Scientist: How does a binder hold a surface of helix, loop and strand edge, where greasy side chains lie beside backbone groups that need hydrogen bonds? Our target is a cyclase from the Terrabacteria group, possibly just one domain of it.

The target sequence is: MATMFVKHTVNDYASWKRVYDDFAQYRKENGVTGASVHRDAADPNTLVVTHQFGSLSQAQAFANSEELKSTMEKAGVSGPPEIWFTEDVESTPY

The starting nanobody is: EVQLVESGGGVVQPGGSLRLSCAASGFTSDIFFMYWYRQAAGIERELIASIIGDTNKNYVDSVKGRFTISRDNSENTMYLQMNSLRAEDTGLYYCAAWDPYVSKNRSEEYWGQGTLVTVSS

Predicted complex (target, then binder):
């Protein structure tokens, strides 16, 4: 299993979230099995978003999709996006 | 090889204008995420303008209304139109691009070598 991490700034969180939520079906159809959205505690327009995938190749295909790029443009992403991938090792609920 | 080459810098009087260009080559797809940074002497490089796709443009407050970012995808070139220049605009101007279409496990950034703008009083 793999996780895609995205960190970027946005112009307006509410506007970004609306576009992000409208993209939910595309995420499901393209291999996203889980997601989390985090707002930086000191700068709430800096976001960290995670998307879980069954495989690294699915994560990379999603990250390279024209649909994701178009959505970032529409959602008002403002600063340079940082995108990286990890292979999941463990997750421990307490 | 991916390259970004800035041009258009020079010496201007306060109130003058310059147009910077950033020519991109060696990319395998259209450049979607592009930025202008500037670096004054003794200061860290700062992001001053961004263009994401064709319609998402952002500016820092100090250049809003004076600087305009644009792109020509047919020439693979980004521009910065700088009007009403001030002494504090003096510095080295860099273009940058982020490419998420990499075969590696993270996004990559690419930088030009910079073009010097001097606003002489």
């Amino acid at each position: 299993m793999a996780t895609m991490f995205v960190k970027h700034t946005v112009n307006d969180y509410a506007s970004w979230k609306r576009v992000y939520d409208d993209f939910a079906q595309y995420r499901k159809e393209n291999g996203v099995t889980g997601a989390s959205v985090h707002r930086d505690a000191a700068d709430p327009n800096t976001l960290v978003v995670t998307h879980q995938f069954g495989s690294l190749s699915q994560a990379q295909a999603f990250a390279n999709s024209e649909e994701l790029k178009s959505t970032m443009e529409k959602a008002g992403v403002s600063g340079p996006p940082e995108i990286w991938f990890t292979e999941d090792v463990e997750s421990t609920p307490y | 090889e991916v390259q970004l080459v800035e041009s258009g810098g020079g010496v201007v009087q306060p109130g003058g204008s310059l147009r910077l260009s950033c020519a991109a080559s060696g990319f395998t797809s259209d450049i979607f995420f592009m930025y202008w940074y500037r670096q004054a002497a003794g200061i860290e490089r700062e992001l001053i303008a961004s263009i994401i796709g064709d319609t998402n443009k952002n500016y820092v407050d100090s250049v809003k209304g004076r600087f305009t970012i644009s792109r020509d995808n047919s020439e693979n070139t980004m521009y910065l139109q700088m009007n009403s220049l001030r002494a504090e605009d003096t510095g080295l101007y860099y273009c940058a691009a982020w490419d998420p279409y990499v075969s590696k496990n993270r996004s990559e950034e690419y930088w030009g070598q910079g073009t010097l703008v001097t606003v002489s009083s």

Colleague: All the structures and binding outcomes here come from computation, not measurement. Numbering is sequential along each chain, without an antibody scheme. The nanobody's binding loops are CDR1, CDR2 and CDR3, and the starting sequence is our first working design.

Scientist: In its CDR1, Phe32 rests against target Lys69 and Glu73, while CDR2's Lys57 has no stable contact. Good or bad for binding: phenylalanine 32 to proline with lysine 57 to alanine?

Colleague: Very bad, by prediction. The binder cannot be placed reliably, so there are no new contacts to interpret. Proline may distort CDR1, but either change could be responsible.

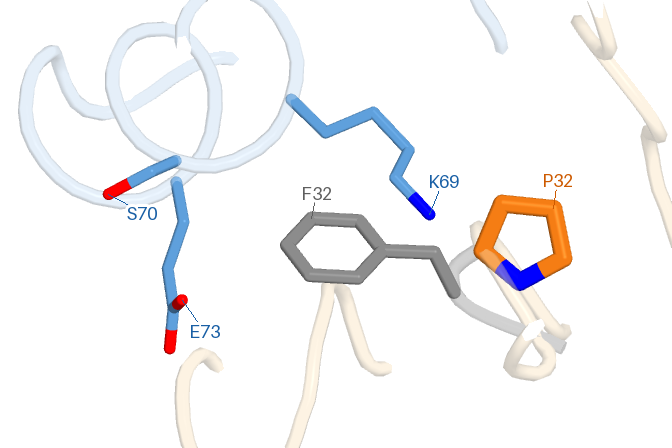
Phenylalanine 32 to proline, overlaid on the earlier pose, with the old side chain gray, the new one orange, and target Lys69, Ser70 and Glu73 blue. In every panel, a dashed line is a polar contact in that particular model; a bond that most other predictions lack is treated as absent in the text.

Scientist: Binder Ser50 hydrogen-bonds to the target's Ser78 backbone, and Tyr101 in CDR3 lies against target Asn64. What's the outcome of serine 50 to histidine, tyrosine 101 to valine and phenylalanine 32 to tyrosine?

Colleague: A reduction in predicted binding. Tyr32 keeps its packing and adds a hydrogen bond to target Glu73. However, His50 only leans on Ser78, binder Asn58 stops packing there, and Val101 finds no lasting partner. Those losses may outweigh the added bond.

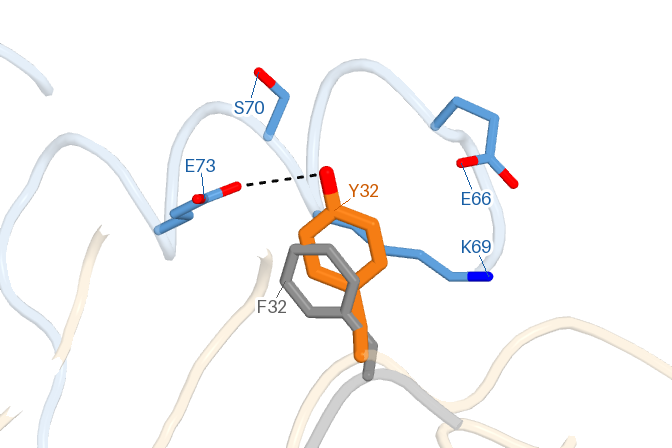
Phenylalanine 32 to tyrosine, beside target Glu66, Lys69, Ser70 and Glu73.

Scientist: Next to Tyr101, binder Pro100 grazes target Ala63 and Ile83. Would proline 100 to valine with tyrosine 101 to leucine strengthen the grip?

Colleague: Yes, predicted binding strengthens, and this becomes the working design. Val100 brushes target Ala63, Asn64, Ile83 and Phe85, Leu101 has no stable contact, and binder Val102 now meets target Gln60. Removing proline may let CDR3 settle differently, though neither change is tested alone.

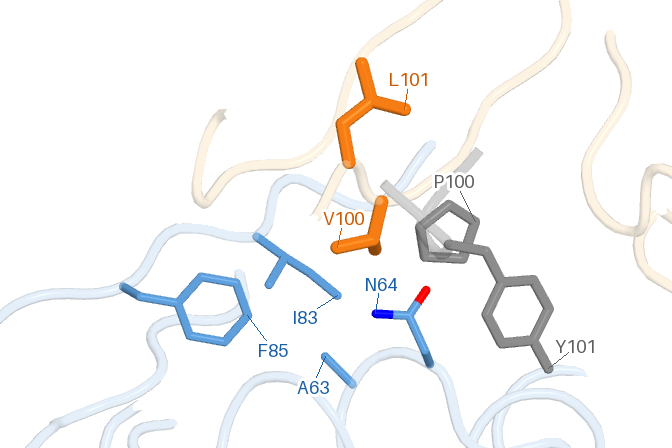
Proline 100 to valine and tyrosine 101 to leucine, with the old binder overlaid on the new pose, near target Ala63, Asn64, Ile83 and Phe85.

Scientist: What is the net effect of serine 50 to asparagine, at CDR2's bond to the target's Ser78 backbone?

Colleague: A net loss in modelled binding. Asn50 keeps that bond, and the binder's Val102 backbone gains one to target Gln60, so the contacts don't explain the loss.

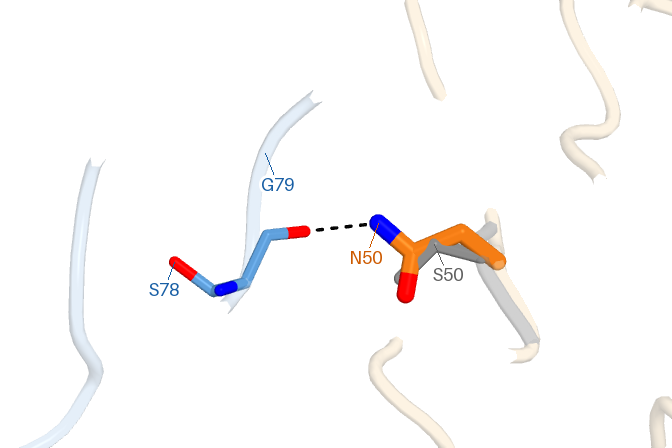
Serine 50 to asparagine, beside target Ser78 and Gly79.

Scientist: Arg106 in CDR3 lies against target Trp84. Is arginine 106 to tyrosine good or bad?

Colleague: Bad for predicted binding. Tyr106 only skims target Ile83, Trp84 and Phe85, although the Val102 bond appears again. Arginine's long, flexible chain probably settles against the tryptophan more easily than this rigid ring does.

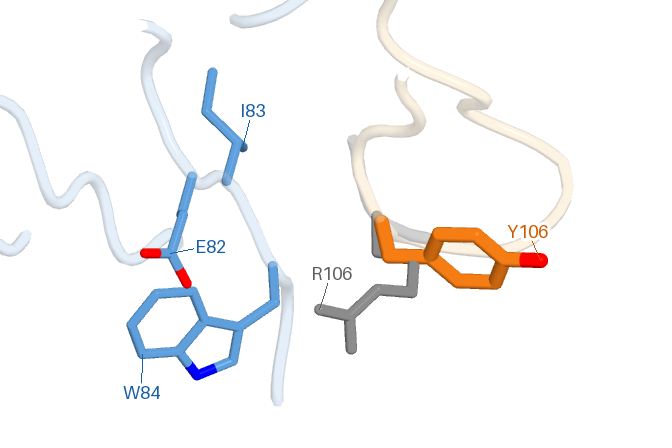
Arginine 106 to tyrosine, near target Glu82, Ile83 and Trp84.

Scientist: What comes of phenylalanine 32 to methionine, serine 50 to glycine and arginine 106 to lysine? Between them, the old residues touch target Lys69, Glu73, Ser78 and Trp84.

Colleague: A large reduction in computed binding, despite new hydrogen bonds elsewhere. Lys106 still reaches Trp84, but Met32 keeps only Lys69, and Gly50 lets go of Ser78. Those lost contacts may be the cost, though the changes cannot be separated.

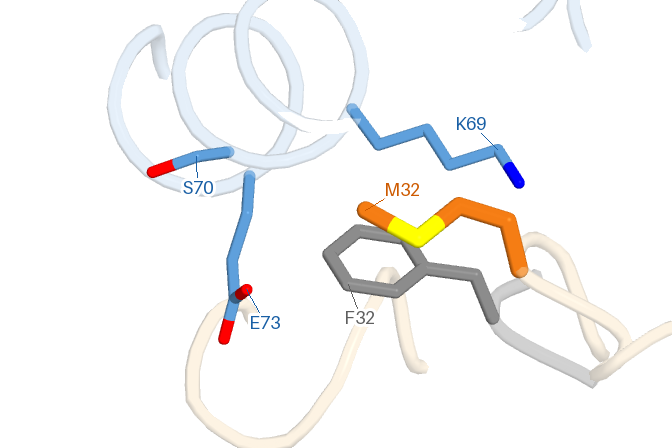
Phenylalanine 32 to methionine, beside target Lys69, Ser70 and Glu73.

Scientist: Ile52 in CDR2 nestles against target Glu73 and Val77. Would isoleucine 52 to phenylalanine tighten the hold?

Colleague: No, the predicted grip is far weaker. Phe52 touches target Val77, Ser78 and Gly79 but leaves Glu73. Binder Tyr35 loses target Gly79, and binder Trp98 loses a bond to the target's Pro81 backbone. The ring seems too bulky to fit without disturbing its neighbours.

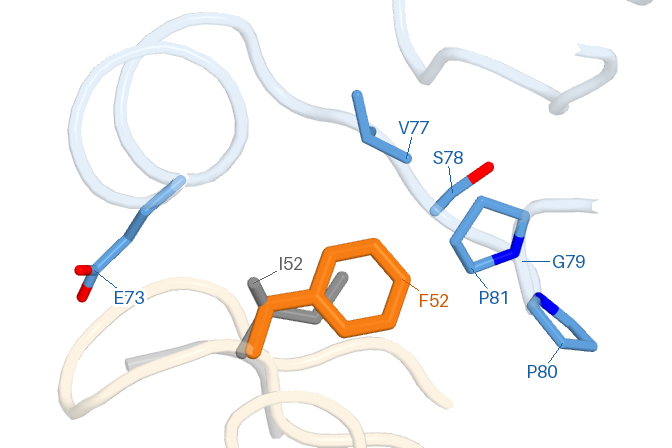
Isoleucine 52 to phenylalanine, with target Glu73 and Val77 through Pro81.

Scientist: CDR1's Phe33 sits against target Lys69, Met72 and Pro81. What is the net effect of phenylalanine 33 to arginine with isoleucine 52 to leucine?

Colleague: A large predicted loss, with no trustworthy binding arrangement. Putting a charge against methionine and proline is plausibly costly, but the leucine may contribute too.

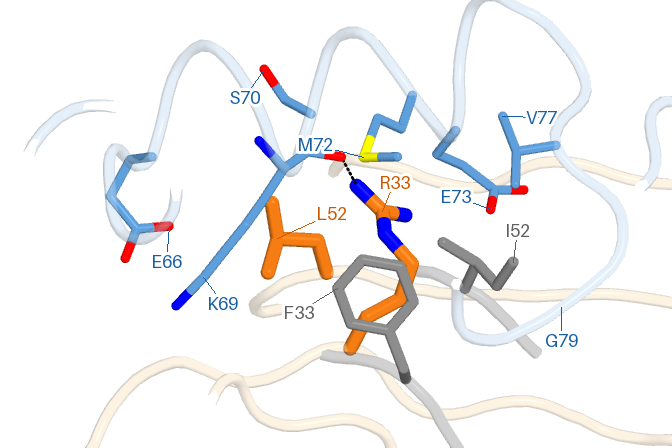
Phenylalanine 33 to arginine and isoleucine 52 to leucine, with target residues including Lys69, Met72, Glu73 and Val77.

Scientist: The binder's Asp54 backbone bonds to target Glu73, and its Asp99 grazes target Lys69. Its Ser107 packs against target Ile83 and bonds to that backbone through both side chain and backbone. Good or bad: aspartate 54 to arginine, aspartate 99 to phenylalanine and serine 107 to valine?

Colleague: Bad, as modelled. Arg54 keeps the backbone bond, Phe99 has no settled contact, and Val107 touches Ile83 without hydrogen bonds. Binder Trp98 and Arg106 also lose target Pro81 and Trp84, respectively. Loosened pairing with the target strand is a likely contributor.

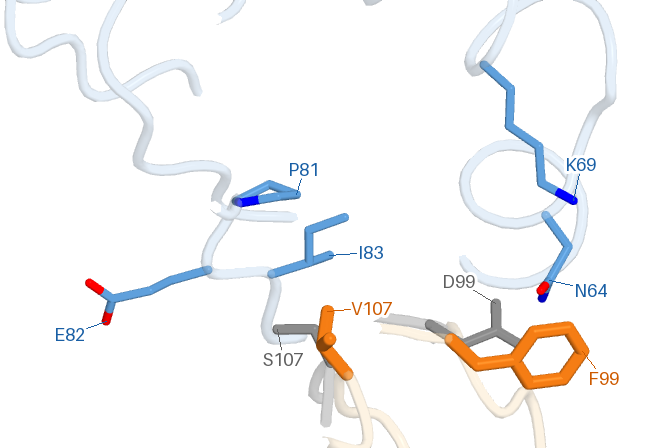
Serine 107 to valine and aspartate 99 to phenylalanine, with target Asn64, Lys69 and Pro81 through Ile83.

Scientist: What's the outcome of isoleucine 52 to tryptophan with valine 100 to threonine? The isoleucine meets target Glu73 and Val77, while the valine brushes the helix and strand.

Colleague: A steep reduction in expected binding. Trp52 bonds to the target's Lys69 backbone and spreads over Met72, Glu73, Val77 and Pro81, while Thr100 meets target Ala63. But binder Phe33 shifts off Met72, and binder Tyr35 and Asn56 lose contacts. As with phenylalanine here, crowding may be the trouble.

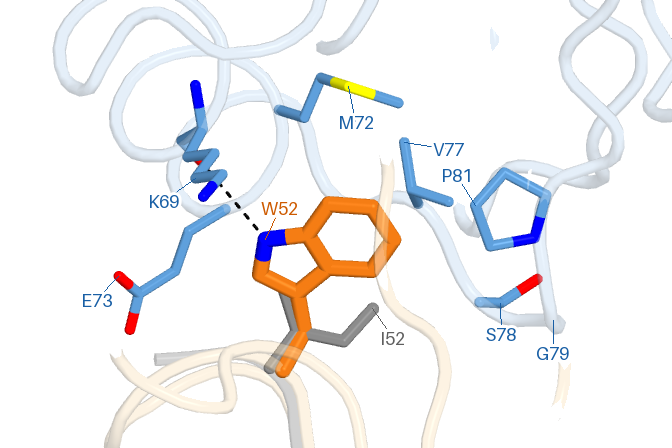
Isoleucine 52 to tryptophan, among target residues including Lys69, Met72, Glu73, Val77 and Pro81.

Scientist: Would phenylalanine 32 to tryptophan, replacing the ring on target Lys69 and Glu73, strengthen the grip?

Colleague: Yes, it strengthens predicted binding and joins the working design. Trp32 gives up Glu73 but stays against Lys69 and hydrogen-bonds to its backbone. Tryptophan has a ring NH that phenylalanine lacks, which may explain the gain.

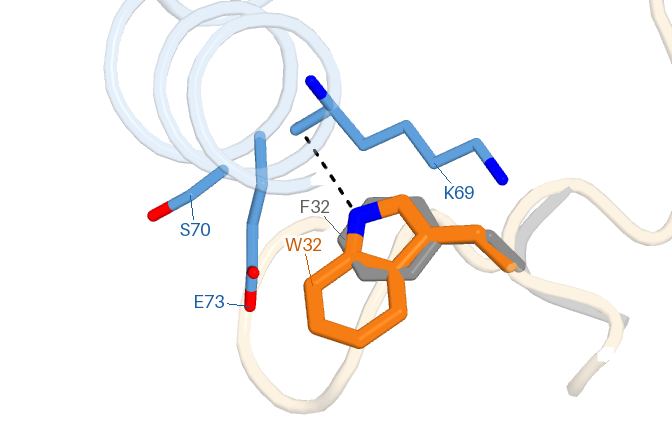
Phenylalanine 32 to tryptophan, beside target Lys69, Ser70 and Glu73.

Scientist: Now binder Trp32 holds target Lys69, Asp99 skims target Asn64 and Lys69, and Glu109 in CDR3 rests on target Pro80. What is the net effect of tryptophan 32 to phenylalanine, aspartate 99 to glutamine and glutamate 109 to leucine?

Colleague: A net gain in predicted binding, so all three are carried forward. Phe32 regains target Glu73, Gln99 has no steady partner, and Leu109 stays on Pro80. Binder Phe33 picks up Lys69 and Ser107 bonds to the target's Pro81 backbone, while binder Ser50 loses its bond. Leucine may suit the nonpolar proline better than glutamate does, but no single change can be credited.

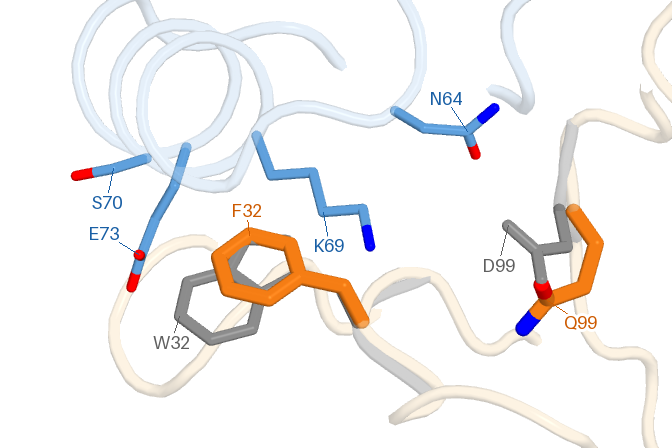
Tryptophan 32 to phenylalanine and aspartate 99 to glutamine, near target Asn64, Lys69, Ser70 and Glu73.

Scientist: Binder Phe33 covers target Lys69, Met72 and Pro81, while Arg106 and Ser107 hold target Trp84, Ile83 and Pro81. Good or bad: phenylalanine 33 to leucine, arginine 106 to valine and serine 107 to phenylalanine?

Colleague: Very bad for computed binding. Leu33 keeps only Pro81, and Val106 merely grazes Ile83. Phe107 retains the backbone pairing and touches target Ala63, Ile83 and Phe85, but that apparently cannot replace the lost packing and serine's hydroxyl bonds.

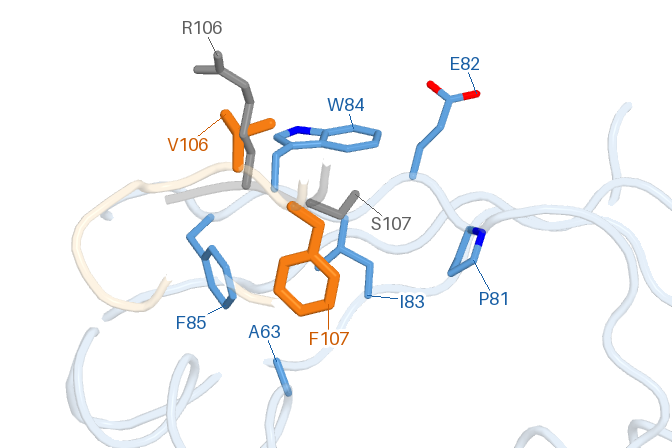
Serine 107 to phenylalanine and arginine 106 to valine, with target Ala63 and Pro81 through Phe85.

Scientist: In the working design, Val100 now sits against target Asn64 and Phe85. What's the outcome of valine 100 to tyrosine?

Colleague: Reduced binding is predicted. Tyr100 keeps both and adds target Ala63, but binder Asn105 loses its backbone pairing with Phe85, and Val102 and Arg106 leave target Gln60 and Trp84. The larger ring probably pushes that part of CDR3 out of place.

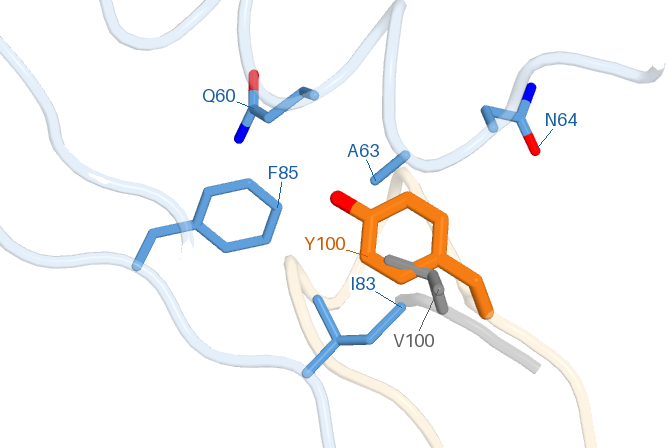
Valine 100 to tyrosine, among target Gln60, Ala63, Asn64, Ile83 and Phe85.

Scientist: Would phenylalanine 32 to valine with serine 107 to lysine improve the hold? The ring lies on target Lys69 and Glu73, and the serine bonds to target Pro81 and Ile83.

Colleague: No, the modelled grip weakens greatly. Val32 keeps only Lys69, Lys107 hardly reaches Ile83, and binder Asn105 again loses its pairing. Lysine may be too long for this close approach, though the smaller residue at 32 could also matter.

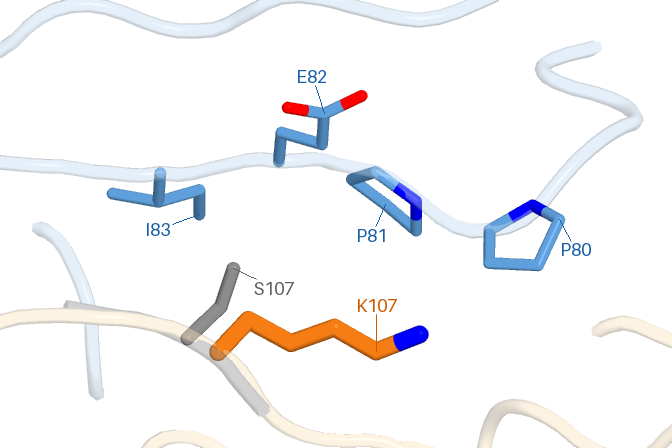
Serine 107 to lysine, beside target Pro80 through Ile83.

Scientist: Binder Trp98 bonds to the target's Pro81 backbone and lies against Pro81 and Ile83. Phe33 still covers target Lys69, Met72 and Pro81, and Arg106 target Trp84. What is the net effect of phenylalanine 33 to leucine, tryptophan 98 to phenylalanine and arginine 106 to histidine?

Colleague: A net loss in predicted binding. Leu33 again keeps only Pro81, and Phe98 retains the packing without the hydrogen bond. His106 touches Trp84 and bonds to target Glu82, while binder Asn105 loses its bond to target Gln60. The losses seem to outweigh the gains.

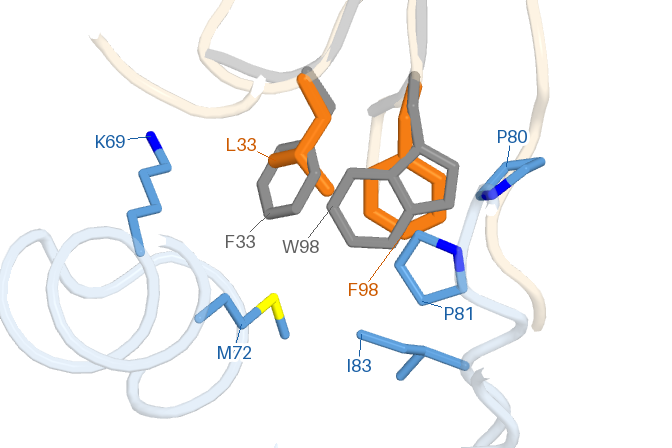
Tryptophan 98 to phenylalanine and phenylalanine 33 to leucine, with target Lys69, Met72, Pro80, Pro81 and Ile83.

Scientist: Which design ranks highest overall?

Colleague: The one carrying aspartate 99 to glutamine, proline 100 to valine, tyrosine 101 to leucine and glutamate 109 to leucine, all in CDR3. It is predicted to bind far better than the start, with a confidently modelled interface.

Its sequence is: EVQLVESGGGVVQPGGSLRLSCAASGFTSDIFFMYWYRQAAGIERELIASIIGDTNKNYVDSVKGRFTISRDNSENTMYLQMNSLRAEDTGLYYCAAWQVLVSKNRSELYWGQGTLVTVSS

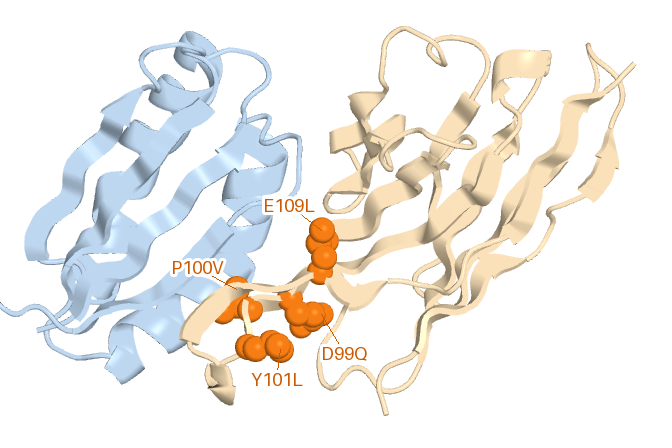
The whole final complex, with the target pale blue, the binder pale orange and side chains that differ from the start as orange spheres.

Scientist: So what does this target want from a binder?

Colleague: Against its helix and adjoining loop, the predictions favor phenylalanine at binder position 33, compact isoleucine at 52 and serine at 50. Position 32 takes phenylalanine or tryptophan, with tryptophan ahead in the direct comparison. Binder Tyr35 covers target Gly79 and Pro80, while CDR2's Asp54, Thr55 and Asn56 hydrogen-bond to target Glu73.

Toward the strand, they favor tryptophan at 98 and serine at 107 for bonding to the target backbone, Asn105 paired with target Phe85, and arginine at 106 against target Trp84. Valine at 100 and leucine at 109 supply modest nonpolar packing, though each arrives alongside other changes.

They disfavor large rings at 52 and 100, tyrosine at 106, and the combinations that replace Phe33 or Ser107. Above all, they favor side chains that fit without displacing their neighbours or breaking the pairing with the target's strand.